The target is a HIT domain-containing protein from Nitrosomonadales, or possibly one domain of it.

Target sequence: MENCDLCKPSLYPIVWENKSFRVTLINDHQFPGYCRVESIGHIKEMTDMVLVQQNDCMSIVFKVESILRSFLQPEKINLSSLGNITPHVHWHIIPRYKNDSHYPLSIWSEKKREGKRELSTDEENELIRLLRYALNQ

The site is mostly helical. One stretch of the target supplies K63, S66, I67, R69 and S70, followed by the loop residue Q73, and another supplies E126, R129, L130, Y133 and A134. The binder was a 74-residue helical minibinder.

Starting design: NEELRRILAAIRELFRASTIPDAKLREAARQLEGVLKRLAEHGPDPEIENDAKVLLLRVPVWQQENAEREAAAQ

The predicted pose of the binder on its target:
């Protein structure tokens, strides 16, 4: 769809993709390792997909979560689908720390402090390589 | 199981920061794989099992990165 941000070329690095899904690294200033799993096609709801495709999507989400847990050692991973603004299937996978800018609230709530955790270039490259390797297995 | 968590953290730091000479790399990788496979299959809790499973996946990535760092240092 021309007016769907996720139907346009990605503004974020695409870490991995297959025919149906891609993983992008948001990794924005306040939430290191923040990833999205996005459907390639413009699909509004998870249940618009056949069951196999639903399961494939969630398998990718869980692989990303597992890797982020080990690599970044966060306090918690937040998984959120949402989609009111961009009704195109995507999952936010967000490492959370007690000292991040919004903890314990969602990242879409009121900012509570100045978070200062970032990945170095080397750490980012290592994470990308690991995600690609694991997702190609 | 705080001691196991410390061991896994040390392995994670090794993967992040260390360059090992190629002559020792394969044996180090073999030893790490042995430990990590055991913990991935028989760890004392799900967090340790998850960490060990992911660290096990990191071994071949680390071997490739170590070789690249070694080549660049020449």

All structures and changes in binding described here came from computation, not experiment. Each variant was compared with its parent, the best design up to that point.

## Variant 1: Q64E

Predicted affinity fell with Q64E. The edit replaced a neutral amide with an acid in the binder's third helix. Neither design could be placed reliably on the target, so no contact explained the decline, and the starting design remained the parent.

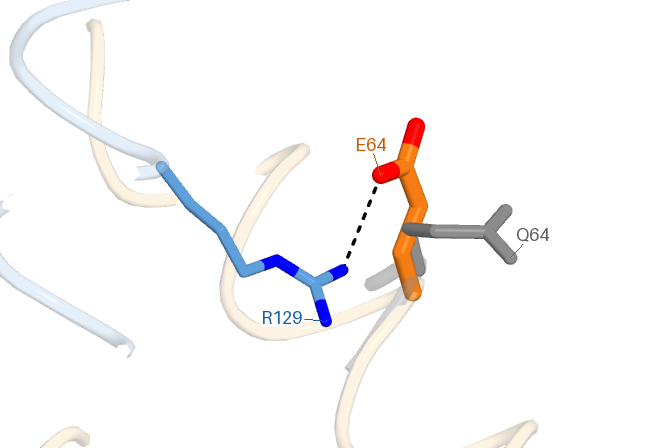
Q64E near target R129, with the old side chain in gray, the new one in orange and target residues in blue. In every panel, a dashed line is a polar contact in that particular model; the text goes by what most predictions agree on, which may be fewer bonds.

## Variant 2: P60G

P60G was predicted to boost binding greatly. The parent had no dependable pose, whereas the variant docked with G60 grazing target Y133. So small a contact could hardly explain the gain. Proline lacks a backbone amide hydrogen and tends to bend helices, so its removal may have let the third helix fit the site, or simply made room near Y133. The edit was carried forward.

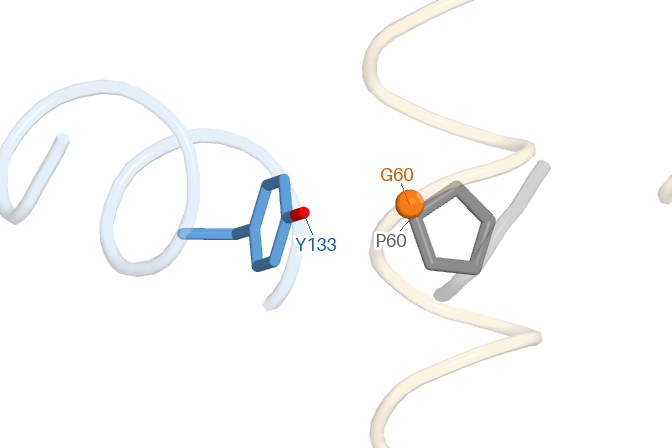
P60G beside target Y133.

## Variant 3: L57I

L57I lowered predicted affinity. In the third helix, leucine had rested against target Y133 and A134, but isoleucine reached only Y133. Isoleucine branches closer to the backbone and probably covered this nonpolar patch less well in this parent. Leucine stayed.

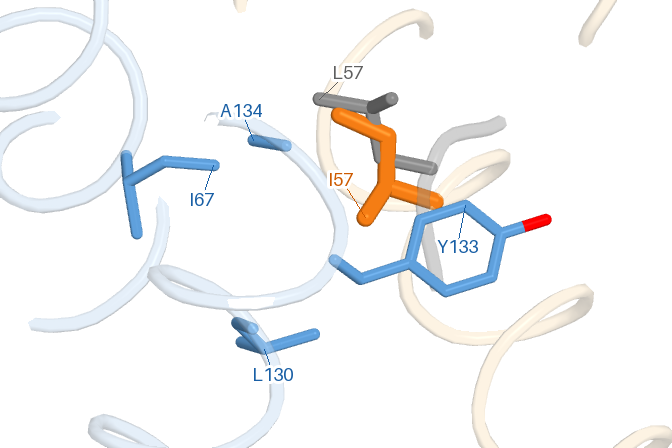
L57I among target I67, L130, Y133 and A134.

## Variant 4: D51A

With D51A, predicted affinity fell steeply. The binder's D51, in the third helix, had hydrogen-bonded to target S70. Alanine could not make that bond, and the binder no longer had a reliable pose, suggesting that the aspartate helped anchor it. The edit was dropped.

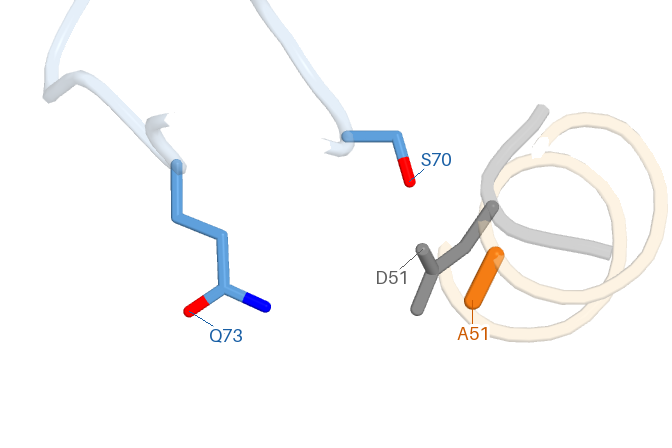
D51A near target S70 and Q73.

## Variant 5: E47R and E65D

Together, E47R and E65D were predicted to diminish binding. Both lay in the third helix. E47 had brushed target R69; arginine gained a hydrogen bond to target Q73 but put a positive charge beside R69. D65 preserved the salt bridge that E65 had made with target R129. Repulsion was a plausible cause, though this variant could not separate the edits. Neither was kept.

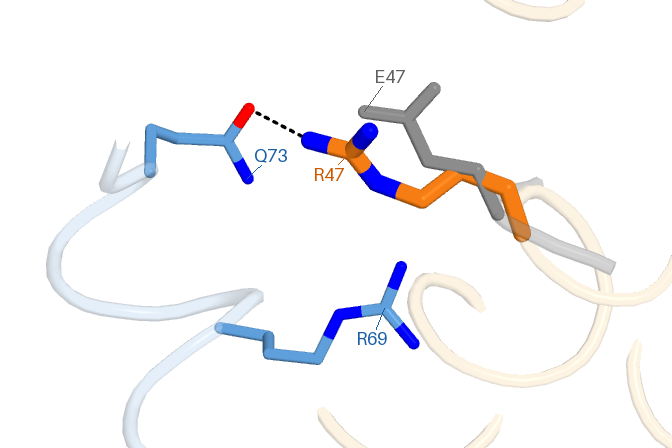
E47R near target R69 and Q73.

## Variant 6: D51R and K53R

Predicted affinity dropped sharply when D51R was paired with K53R. The parent's D51 had bonded to target S70, and its K53, also in the third helix, had just reached target S66. The variant had no trustworthy pose. Loss of the aspartate may have sufficed, given the D51A result, but the share of K53R was unknown. Both were discarded.

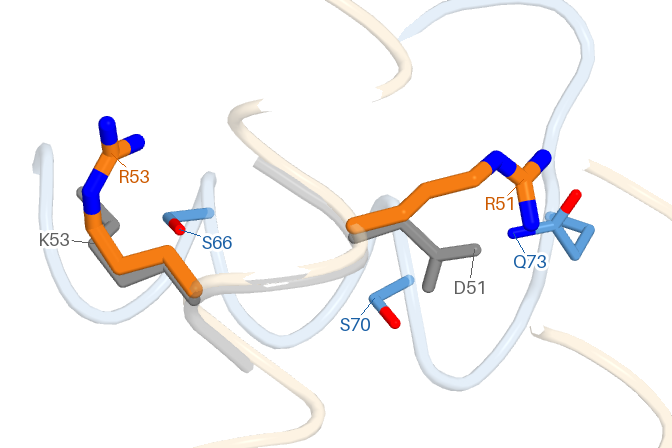
D51R and K53R near target S66, S70 and Q73, with the variant laid onto the parent's pose.

## Variant 7: R12Q

R12Q caused a large fall in predicted affinity. R12, in the binder's first helix, had lain against target Q73, while the shorter, neutral glutamine made no lasting contact. The pose shifted, and the binder's N50 lost its packing and hydrogen bonds at target S66. New contacts from N50, L57 and R58 to the target's S70 backbone, I67 and E126, respectively, evidently did not compensate. Arginine was retained.

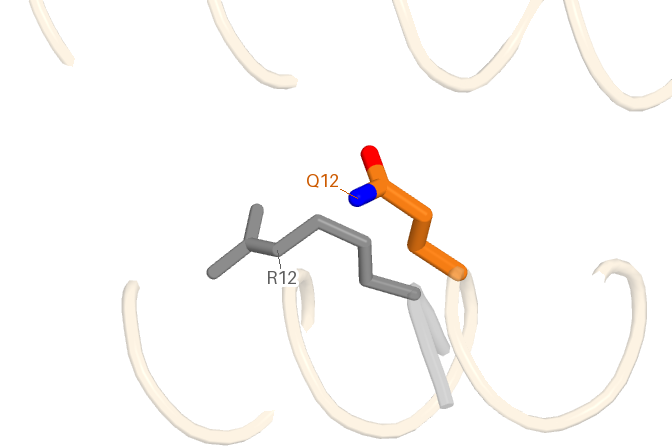
R12Q, with the parent laid onto the new pose and no target residue close enough to draw.

## Variant 8: R12H

R12H was predicted to diminish binding severely. In place of the arginine's contact with target Q73, histidine left the binder without a dependable pose. Like glutamine, it is shorter and mostly uncharged, so arginine's reach or charge may have helped orient this parent. The edit was rejected.

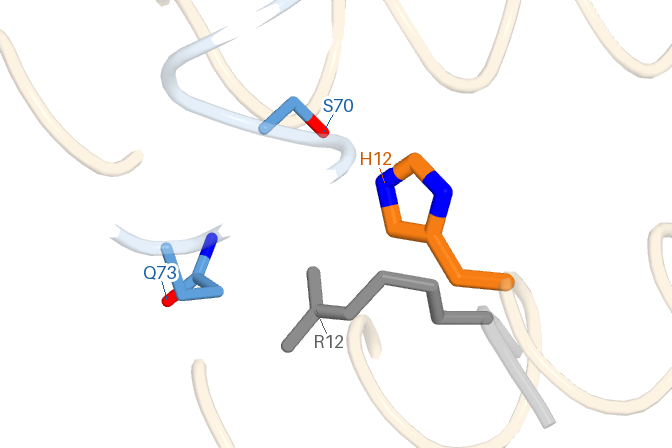
R12H near target S70 and Q73, with the variant laid onto the parent's pose.

## Variant 9: K53Y

Predicted affinity rose with K53Y. Lysine had only skimmed target S66, and tyrosine made no persistent contact in this model, so the contacts did not explain the gain. Removing a positive charge near a site bearing target K63 and R69 may have helped. This variant became the parent.

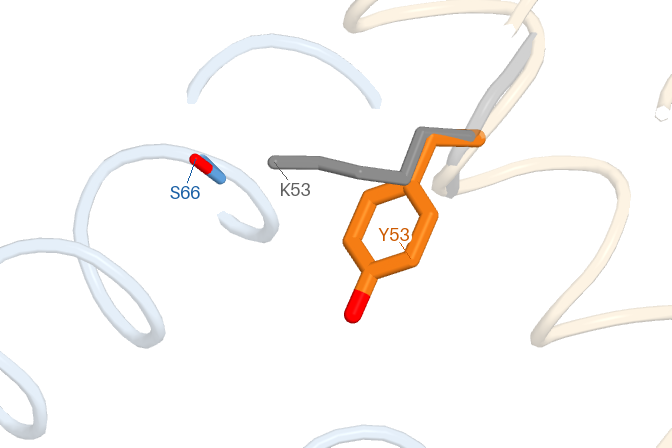
K53Y beside target S66.

## Variant 10: E47R

On its own, E47R reduced predicted affinity. Arginine again replaced a light touch on target R69 with like charges at close range. The binder's V61 gained packing on target R129, while its R58 lost packing on target F71. The result supported the idea that a positive charge suited position 47 poorly, and glutamate stayed.

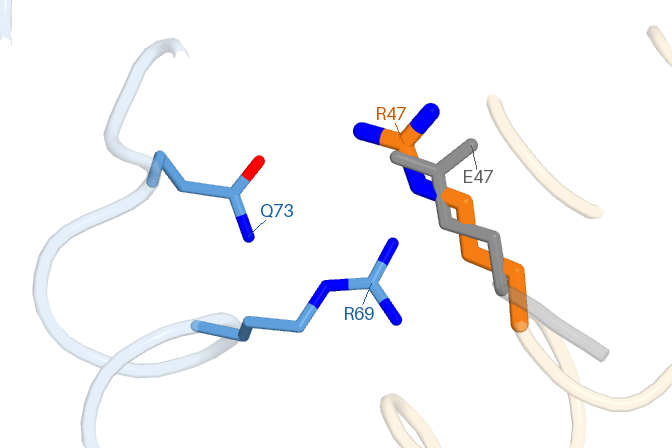
E47R near target R69 and Q73.

## Variant 11: N50H and D51N

The combination of N50H and D51N was predicted to diminish binding greatly. In the parent's third helix, N50 had nestled against target S66, hydrogen-bonding to its side chain and backbone, while D51 bonded to target S70. With both neighbours changed, no reliable pose remained. Either edit could have been responsible, and neither was kept.

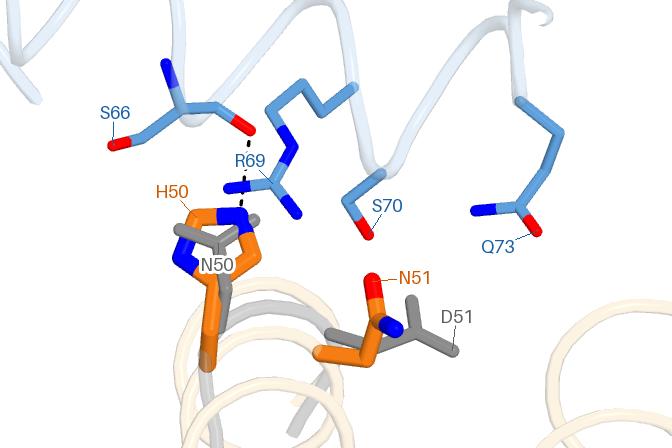
N50H and D51N near target S66, R69, S70 and Q73.

## Variant 12: D51N

D51N alone sent predicted affinity far down. The bond to target S70 gave way to an uncertain pose, although asparagine is close to aspartate in size and can also form hydrogen bonds. Alongside the other replacements, this suggested a need for the charged carboxylate, a stronger acceptor for the serine hydroxyl. The cost of N50H remained unknown, and D51 stayed.

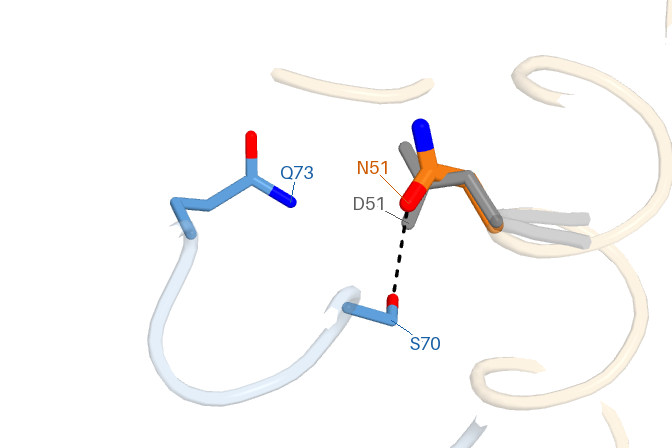
D51N near target S70 and Q73.

## Variant 13: F15K

A steep fall in predicted affinity followed F15K. In the first helix, phenylalanine had grazed target E126, but lysine formed no lasting contact despite its complementary charge. The binder's Y53 gained packing on target S66, while its R12 lost both Q73 and a hydrogen bond to the S70 backbone on the target. The aromatic ring may have helped position the first helix, and it was retained.

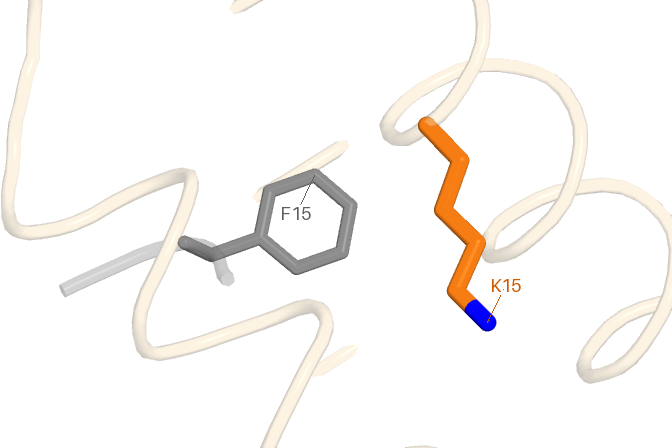
F15K, with the parent laid onto the new pose and no target residue close enough to draw.

## Variant 14: R58I

R58I was predicted to diminish binding markedly. From the third helix, R58 had lain along target F71 and L130 and formed a salt bridge with target E126. With isoleucine, the binder could not be placed confidently. A short nonpolar side chain apparently could not replace arginine's long stem and charged tip. The edit was dropped.

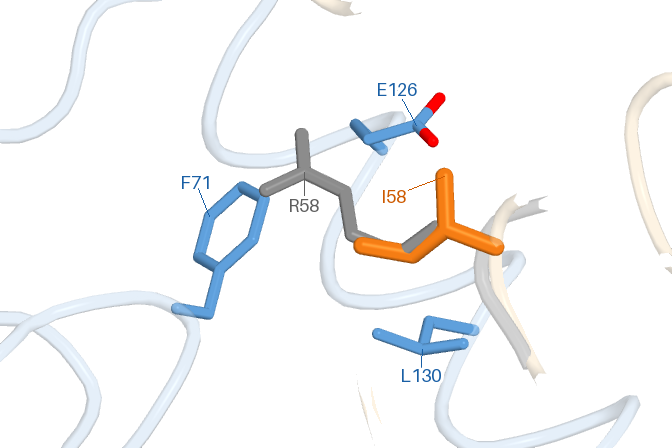
R58I among target F71, E126 and L130.

## Variant 15: S18A and L55T

S18A and L55T together raised predicted affinity. Neither the binder's loop position 18 nor its third-helix position 55 touched the target steadily, before or after. Elsewhere, the binder's R16 gained packing on target E126, and its N50 gained packing on target R69 and a hydrogen bond to target S70. Its R12 let go of target S70 and Q73, and its R58 left target F71, so those contacts were dispensable here. The gain was probably indirect and could not be assigned to either edit. Both were carried forward.

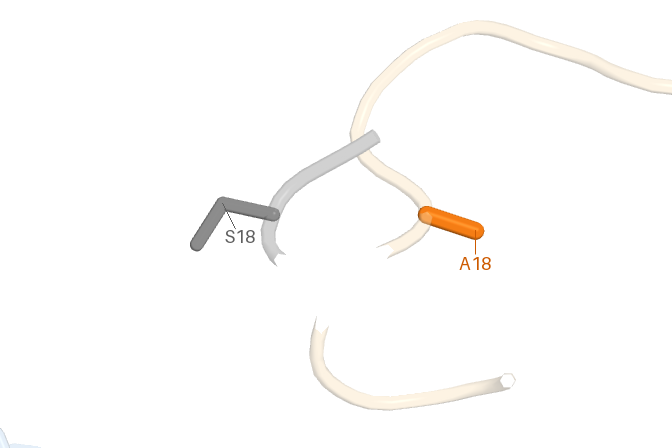
S18A, with the parent laid onto the new pose and no target residue close enough to draw.

## Variant 16: L4I and L57I

Predicted affinity was essentially unchanged by L4I with L57I. Position 4, in the first helix, made no regular target contact with either residue. At position 57, isoleucine kept target Y133 and A134 but exchanged I67 for L130, which the binder's R58 also reached. The parent stood.

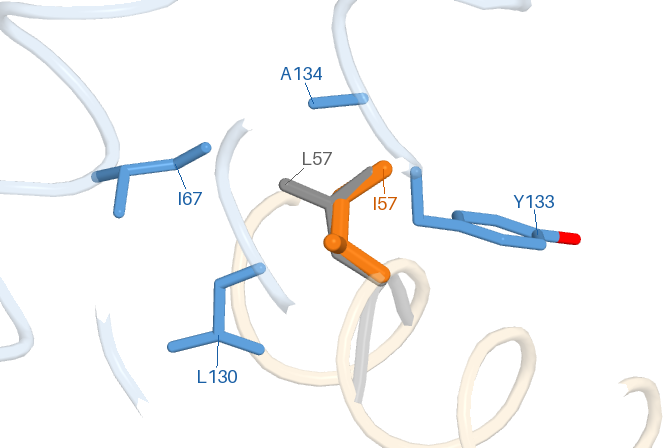
L57I among target I67, L130, Y133 and A134.

## Variant 17: L57I

By itself, L57I left predicted affinity about level. Isoleucine again traded target I67 for L130, and the binder's R58 shifted its packing from target E126 to L130. Unlike in variant 3, position 57 kept target A134, which may explain why the edit was tolerated in this parent. The match with variant 16 also implied that L4I mattered little. Leucine remained.

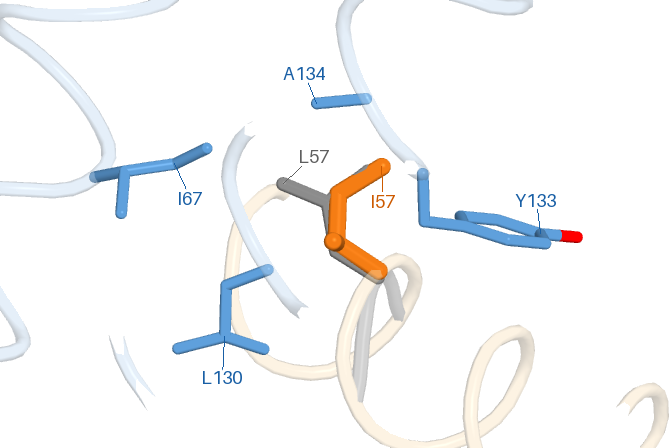
L57I beside target I67, L130, Y133 and A134.

## Variant 18: I7Q and L57I

I7Q with L57I was predicted to diminish binding substantially. Position 7, in the first helix, had no stable target contact in either form, and position 57 retreated from target I67, Y133 and A134 to Y133 alone. The contacts that the binder's R16 and N50 had gained in variant 15 disappeared, while its R12 regained target Q73 and its R58 met target F71 and L130. Since L57I alone had been neutral in this parent, the comparison implicated I7Q, perhaps because a polar residue disturbed the packing between the binder's helices. Neither edit was kept.

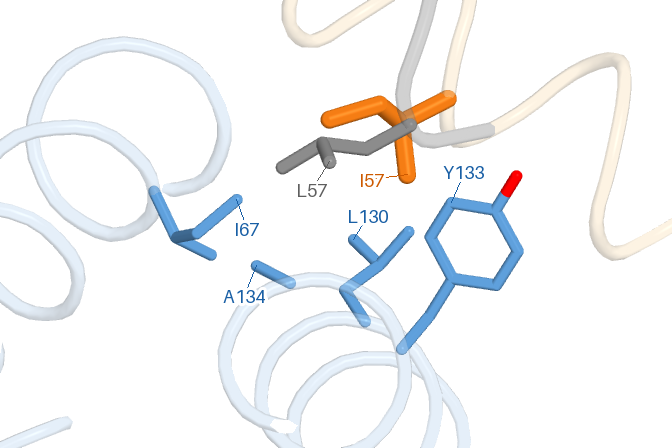
L57I near target I67, L130, Y133 and A134.

## What the predictions favor

Variant 15 was the best design overall, carrying S18A, K53Y, L55T and P60G. It had a confidently modelled interface and far higher predicted affinity than the start.

Final design: NEELRRILAAIRELFRAATIPDAKLREAARQLEGVLKRLAEHGPDPEIENDAYVTLLRVGVWQQENAEREAAAQ

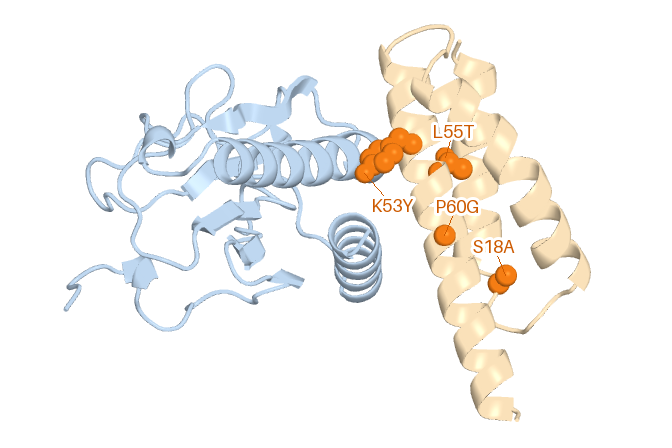
The final complex, with the target in pale blue, the binder in pale orange and side chains that differ from the start as orange spheres.

The predictions favored a binder whose third helix carried the interface. At one end, the target's serines called for small polar partners: N50 bonded to S66 and S70, and D51 to S70. Every variant lacking that aspartate lost its reliable pose. The binder's Y53 rested on target S66 in the final model.

Further along, the target offered a nonpolar surface. The binder's V54 covered I67 and S70, its L57 covered I67, Y133 and A134, and its V61 met R129, L130 and Y133, although neither valine was varied. The binder's Q64 also lay against Y133. Target E126 suited long, positive side chains, taking a salt bridge from R58, despite the nearby like charge of target R129, and packing from R16.

On the binder, the predictions favored glycine over proline at 60, tyrosine over lysine at 53, and leucine at 57, where isoleucine was at best neutral. They argued against a positive charge at 47 beside target R69, the loss of D51 or R58, and the replacements tried for I7, R12 and F15, which seemed to support the interface from the first helix despite making little or no direct contact in the final model.